Client: What is the target, and where does the binder sit on it?

Consultant: It is the cell division protein SepF from Spiroplasma, or possibly one domain of it. The site is mostly helical, with hydrophobic and aromatic side chains alongside some polar ones.

Client: Here is the target sequence: MGWRSKKYKDNDENSNYKTSFQEQIQEFAPKNYQEIESIANVMILQKPIKVNLTTTVENDRRRIIDFLCGISYVIGFVVDKTDIHIYEFKNELS

And here is the starting design, a 66-residue minibinder: SEALAREARELIISVVKAEAERGIFSGAYLGRRKAYHKMIRKENPSDEELRAIIEDLRRMKAEVLQ

The two are predicted to dock like this:
Amino acid sequence: MGWRSKKYKDNDENSNYKTSFQEQIQEFAPKNYQEIESIANVMILQKPIKVNLTTTVENDRRRIIDFLCGISYVIGFVVDKTDIHIYEFKNELS
Amino acid sequence: SEALAREARELIISVVKAEAERGIFSGAYLGRRKAYHKMIRKENPSDEELRAIIEDLRRMKAEVLQ
């Protein structure tokens, strides 16, 4: 197999790759409460997210936030409201 | 196995969803779910251990929904 450390050594993709990872936050814009499980499935893997509730059915906004806050507690994330209806859930170390 | 680990993670989500719907969060259940999540992430539990975690999570969910 010819793809091992030799390729890795000649191409410094890890450096670029690491920079991209540090700044990528997956964004979600759920329309209703029924879309929250896909969001939770990303969070449970320790991945930071941004949730935009601007277009969310009004009665579902609080339900979504309450649920995601519950997940945040289990996985050790913090919640930051960055704008009206916009929230970030991320590891407390970052 | 990864299939069992996925099932356990999905059950953790399901219990949190049930608690959020009820507006009641139990401190006793909270600590166990957090510990189980940590085990799944960092301790590579055996299938036997994962099945025990899954069984306990199912019990928790049933109790939340009562």
């Amino acid at each position: 197999m010819g793809w091992r450390s030799k390729k890795y050594k000649d191409n410094d993709e890890n450096s670029n790759y690491k920079t991209s990872f540090q700044e990528q936050i997956q964004e979600f814009a759920p329309k209703n409460y029924q879309e929250i499980e896909s969001i939770a499935n990303v969070m449970i893997l320790q991945k930071p997210i941004k949730v935009n509730l601007t277009t969310t059915v009004e009665n579902d906004r609080r339900r979504i936030i309450d649920f995601l806050c519950g997940i945040s507690y289990v996985i050790g994330f913090v919640v930051d409201k960055t704008d009206i209806h916009i929230y970030e859930f991320k590891n407390e170390l970052s | 196995s990864e299939a069992l680990a996925r099932e356990a993670r999905e059950l953790i989500i399901s219990v949190v969803k049930a608690e959020a719907e009820r507006g009641i969060f139990s401190g006793a259940y909270l600590g166990r779910r957090k510990a189980y999540h940590k085990m799944i992430r960092k301790e590579n539990p055996s299938d036997e251990e994962l099945r025990a975690i899954i069984e306990d999570l199912r019990r928790m969910k049933a109790e939340v929904l009562q």

How do they meet?

Consultant: All the structures and shifts in binding here are computed, not measured. On the binder's first helix, R9 lies against target I44 and L45, while I13, V16 and A20 cover a patch around target F67. Binder K17 forms a salt bridge with target E37, and binder E21 hydrogen-bonds to target Y33. On the second helix, L30 meets target Y73, H37 hydrogen-bonds to the backbone of target I44, and R41 rests against target Q46.

Client: Do V16A and R41V together make this a better or a worse binder?

Consultant: A far worse one, by prediction. Binder V16 touches target F67, G70 and I71, whereas alanine reaches only F67, and V41 loses hold of target Q46. Binder I13 also leaves target F67, and binder K17 and E21 each lose an interaction with target Y33. The smaller alanine may unsettle the first helix, but the two changes cannot be separated here.

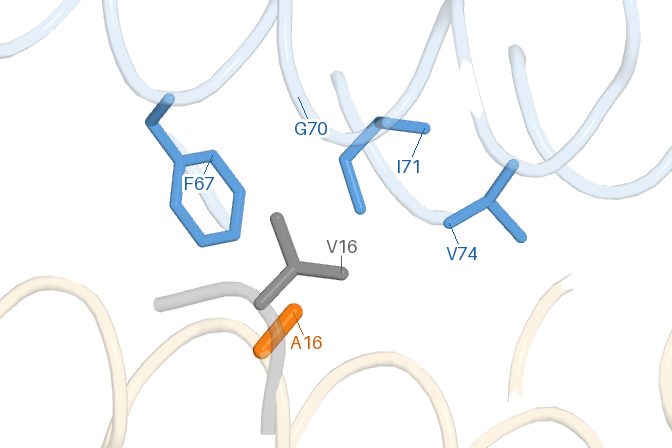
V16A beside target F67, G70, I71 and V74, with the old side chain gray, the new one orange and the target's residues blue. Dashes in these pictures mark polar contacts in a single prediction; a bond that most other predictions lack is treated as absent in the text.

Client: Tighter or looser binding after L30M?

Consultant: Tighter, the prediction says, so M30 is carried forward. Both leucine and methionine lie against target Y73, so no new partner explains the gain. Methionine is longer and more flexible, and its sulfur suits aromatic rings, which may give a closer fit.

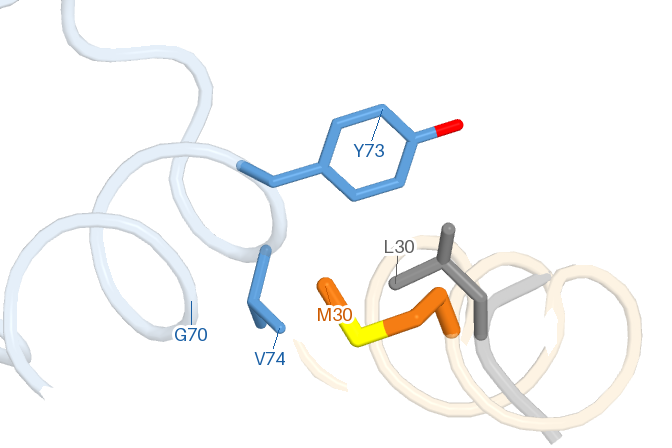
L30M with target G70, Y73 and V74.

Client: Does R41K compromise binding relative to the best design so far?

Consultant: Yes, it is predicted to compromise it badly, and R41 stays. In this design the arginine hydrogen-bonds to target Q46. Lysine keeps the charge and still touches Q46 but loses that bond, while binder I12 gains a contact with target I44. These modest shifts do not readily explain so large a drop.

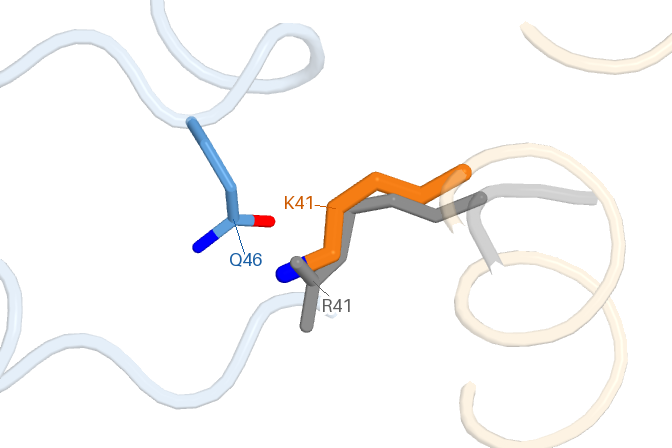
R41K next to target Q46.

Client: Is the variant with K17R and E21D a stronger binder?

Consultant: Yes, it is modelled as stronger, and both changes are kept. Binder R17 retains target Y33 and F67 and adds I36, though the salt bridge to target E37 is absent in this model. The shorter D21 still hydrogen-bonds to target Y33 but no longer lies against it. Arginine's broad, flat end may cover this partly aromatic surface better, but neither change can take the credit alone.

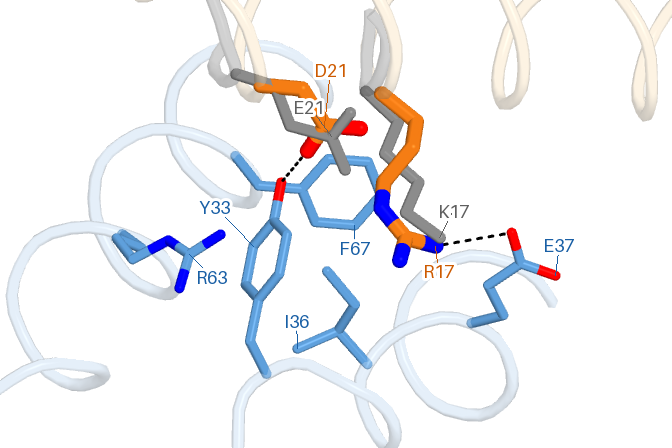
K17R and E21D among target Y33, I36, E37, R63 and F67.

Client: I need a binder at least as good as the best design so far. Does E10Q clear that bar?

Consultant: Yes, it is expected to match it, though without a gain it is not adopted. Binder E10, on the first helix, has no stable partner on the target, while glutamine's amide hydrogen-bonds to target N41. Such a bond may only replace one made with water, leaving little net benefit.

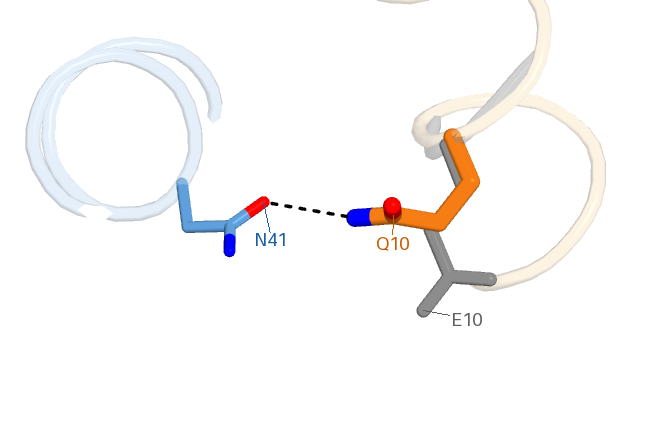
E10Q beside target N41.

Client: In what direction, if any, would M30I move binding?

Consultant: Downward, as computed, so M30 remains. Isoleucine still touches target Y73, but nearby contacts shift: binder K34 loses target Y73, binder I12 loses target V74, and binder R33 picks up V74. Methionine fares better here than either leucine or isoleucine, which suggests that an unbranched chain fits this spot more easily.

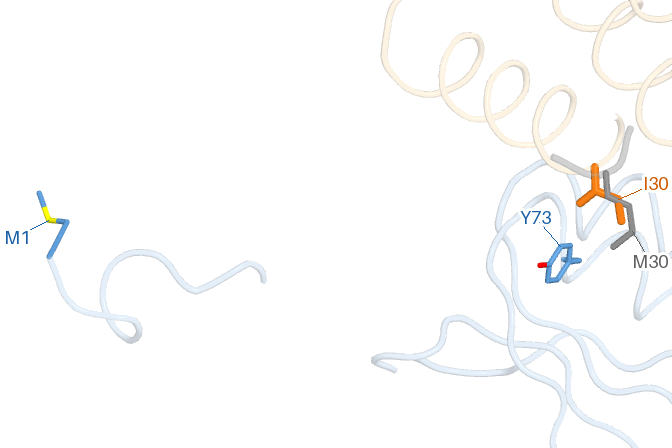
M30I with target Y73 and M1.

Client: Does D21N make for a better or a worse binder?

Consultant: Neither; predicted binding stays comparable, and D21 is retained. Asparagine preserves the hydrogen bond to target Y33 and also rests against that residue. The inference is that a short polar side chain serves here with or without a negative charge.

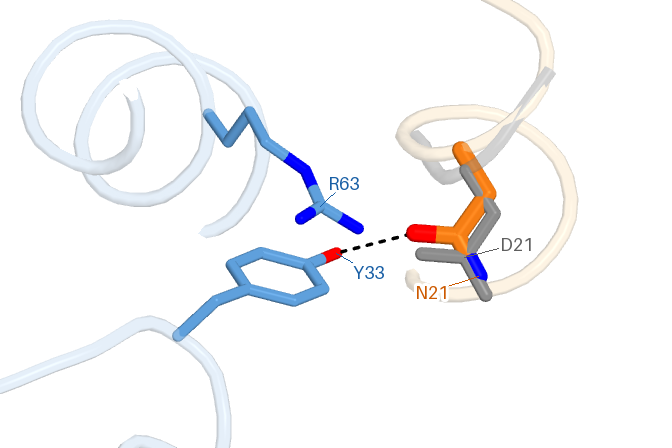
D21N near target Y33 and R63.

Client: Tighter or looser with R9W and F25M?

Consultant: Much looser in the prediction, so both are dropped. Binder W9 touches target I44 and L45, just as arginine does. F25, in a binder loop, only grazes target D66 and G70, and methionine there makes no lasting contact. Binder R41 also loses its hydrogen bond to target Q46. The bulky tryptophan may shift the pose, or the loop may need its phenylalanine; the contacts do not settle it.

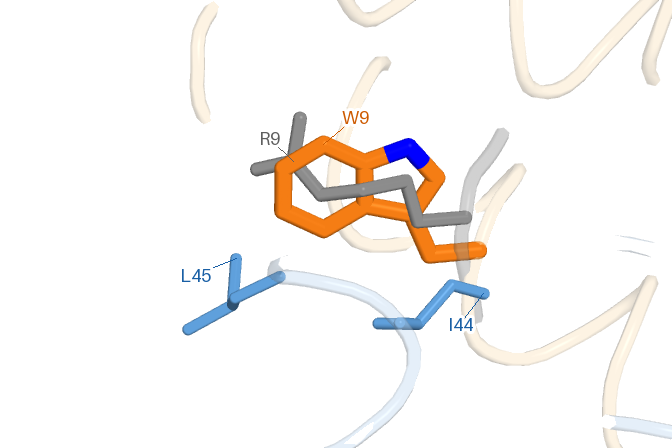
R9W against target I44 and L45.

Client: Does I13T compromise binding?

Consultant: Yes, severely, according to the prediction. Binder I13 nestles among target A40, N41, I44, F67 and I71. With threonine the binder cannot be placed reliably, so there are no new contacts to describe. A smaller side chain bearing a hydroxyl probably suits this largely hydrophobic pocket poorly.

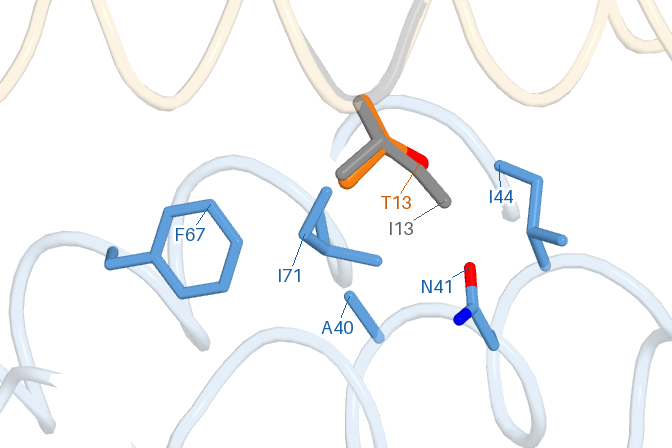
I13T, with the variant laid onto the earlier design's pose, among target A40, N41, I44, F67 and I71.

Client: Is the variant with I13P and K34Q a stronger binder?

Consultant: No, it is predicted to be far weaker, and its position on the target is uncertain. It replaces both the isoleucine in that pocket and a second-helix lysine that lies against target Y73 and V74. Proline lacks the backbone hydrogen a helix needs and could distort the first helix, but K34Q may contribute too.

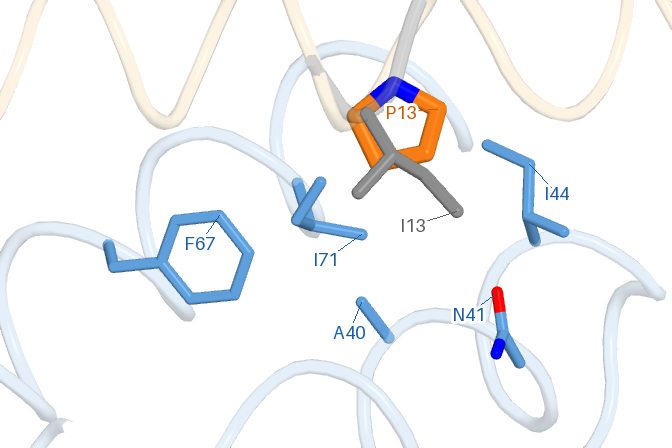
I13P, superimposed on the earlier design's pose, with target A40, N41, I44, F67 and I71.

Client: Does D21V with K34M at least equal the best design so far?

Consultant: No, its computed binding falls far short, and no trustworthy pose emerges. Valine's side chain cannot make the hydrogen bond that binder D21 makes to target Y33, and methionine removes the binder's charge beside target Y73 and V74. Either change, or both, could be responsible.

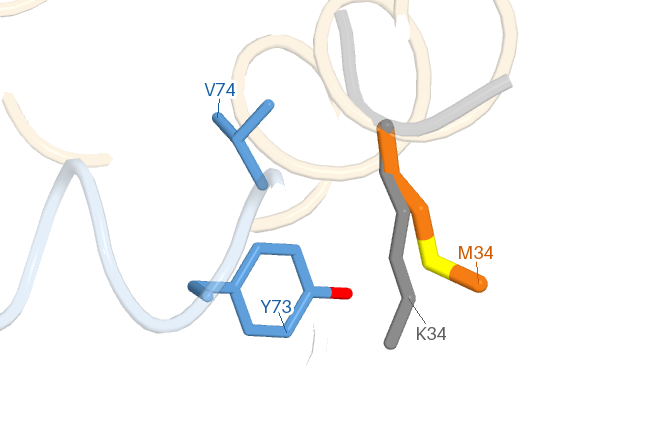
K34M, with the variant placed on the earlier design's pose, beside target Y73 and V74.

Client: Which way, if any, would I12V and K34V move binding?

Consultant: Sharply downward, as modelled. Binder I12 sits against target V74, while V12 only brushes target I44 and V74. Binder V34 keeps target V74 but loses Y73. The hydrogen bonds from binder H37 to the target I44 backbone and from binder R41 to target Q46 also vanish. The two shorter side chains may leave the helices poorly seated, though their shares are unclear.

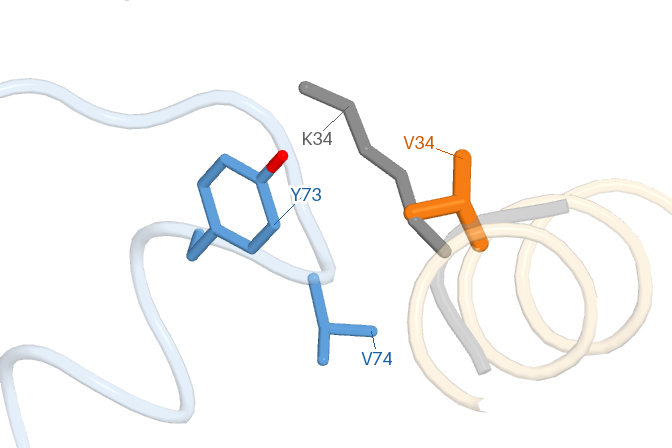
K34V with target Y73 and V74.

Client: Does K34M alone give a better or a worse binder?

Consultant: A much worse one is predicted, so K34 stays. Methionine touches target Y73 and V74 just as lysine does, and target V74 trades binder I12 for binder R33. That hardly accounts for the loss. Lysine's charged tip may matter in a way the contacts do not show. This change could also suffice to explain the result with D21V, whose own effect remains unknown.

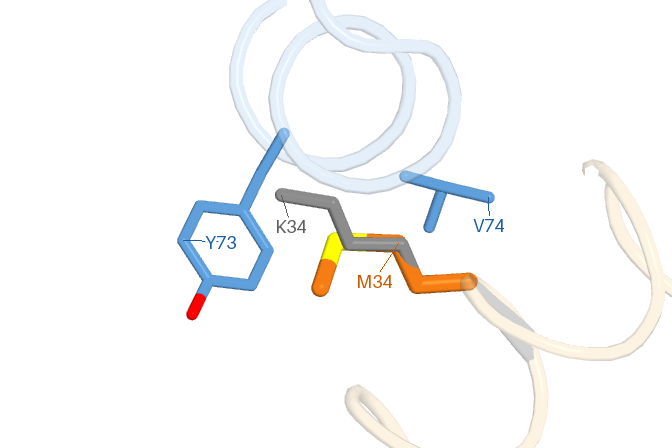
K34M, with the old binder laid onto the new pose, beside target Y73 and V74.

Client: Is binding tighter or looser after R33M?

Consultant: Tighter, by prediction, and M33 joins the best design so far. On the second helix, R33 only skims target V74, whereas methionine settles against it. Binder M30 now also reaches target G70 and V74, while binder I12 and H37 give up V74. A flexible nonpolar chain plausibly suits this valine better than a charged one, letting the two methionines cover the patch together.

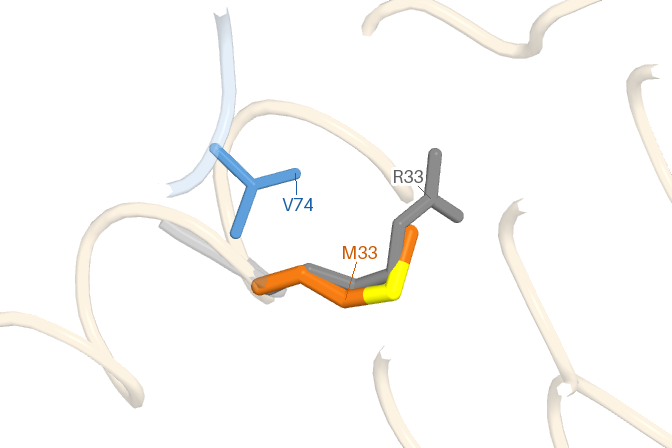
R33M next to target V74.

Client: Does R41A compromise binding relative to that design?

Consultant: No, it is expected to match it, and the design stays as it is. Alanine gives up both the hydrogen bond and the contact with target Q46, while binder H37 comes to touch Q46. The bond therefore looks dispensable, at least in this design, which cautions against blaming its loss for the R41K result.

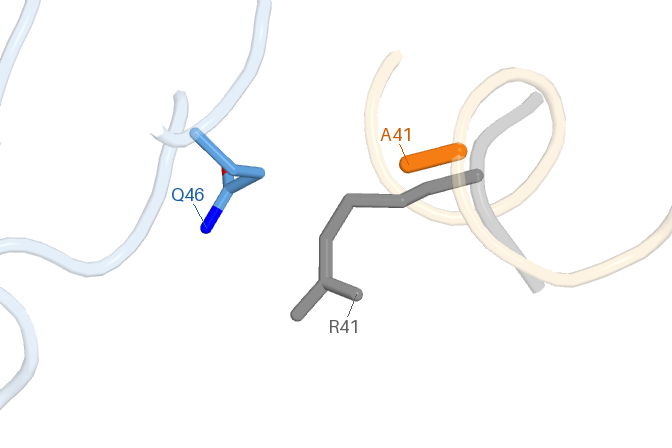
R41A near target Q46.

Client: Is the variant with M33I and R41L a stronger binder?

Consultant: No, it is predicted to bind about as well, and neither change is kept. Binder I33 still meets target V74, and L41 touches target Q46 without a hydrogen bond. Binder K34 gains a hydrogen bond to the backbone of target Y73, and target V74 exchanges binder M30 for H37. These gains and losses may roughly cancel.

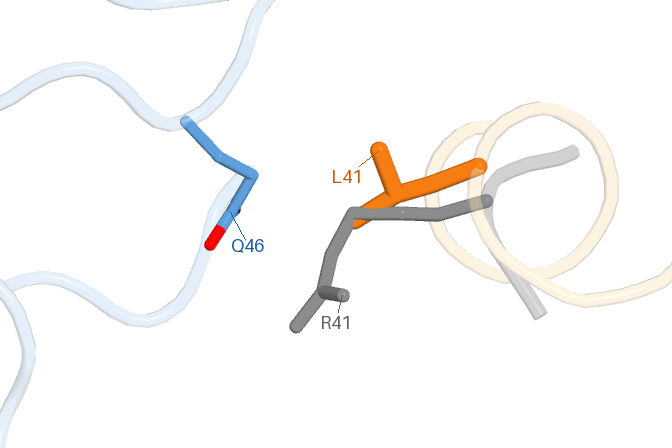
R41L beside target Q46.

Client: Which design comes out best overall?

Consultant: The one carrying K17R, E21D, L30M and R33M. It is predicted to bind far better than the start, with a confidently modelled interface in which binder R17 does form a salt bridge with target E37. Its sequence is: SEALAREARELIISVVRAEADRGIFSGAYMGRMKAYHKMIRKENPSDEELRAIIEDLRRMKAEVLQ

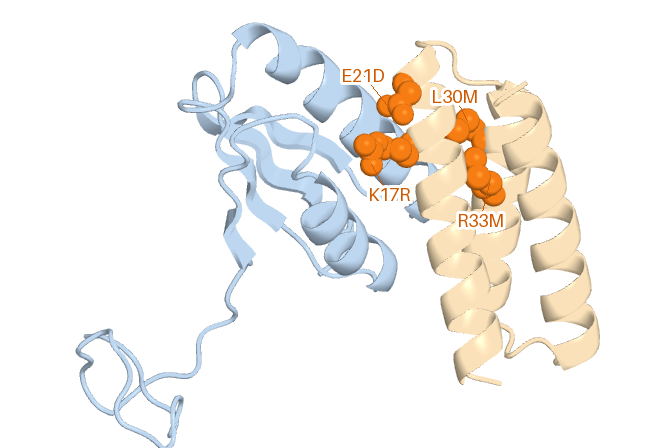
The whole final complex, with the target pale blue, the binder pale orange and the side chains that differ from the start as orange spheres.

Client: What does this target want from a binder?

Consultant: The predictions favor a hydrophobic face on the first helix: I13 among target A40, I44 and I71, with V16 and A20 over target F67. Beside these they favor R17 paired with a short hydrogen-bonding residue at 21, aspartate or asparagine, facing target Y33.

On the second helix, they favor methionine at 30, a nonpolar side chain at 33 and lysine at 34, together covering target G70, Y73 and V74. Binder H37 bonds to the backbone of target I44, though no variant tests it. Binder position 41 tolerates alanine, or leucine alongside M33I, in the final design, yet lysine fares badly in an earlier one.

They argue against threonine at binder position 13, isoleucine at 30 and methionine at 34. Proline at 13, smaller residues at 12 or 16, tryptophan at 9 and methionine at 25 are suspect, but appear only in paired changes. Overall, the predictions favor well-fitted nonpolar contact, and an added hydrogen bond does not by itself promise a gain.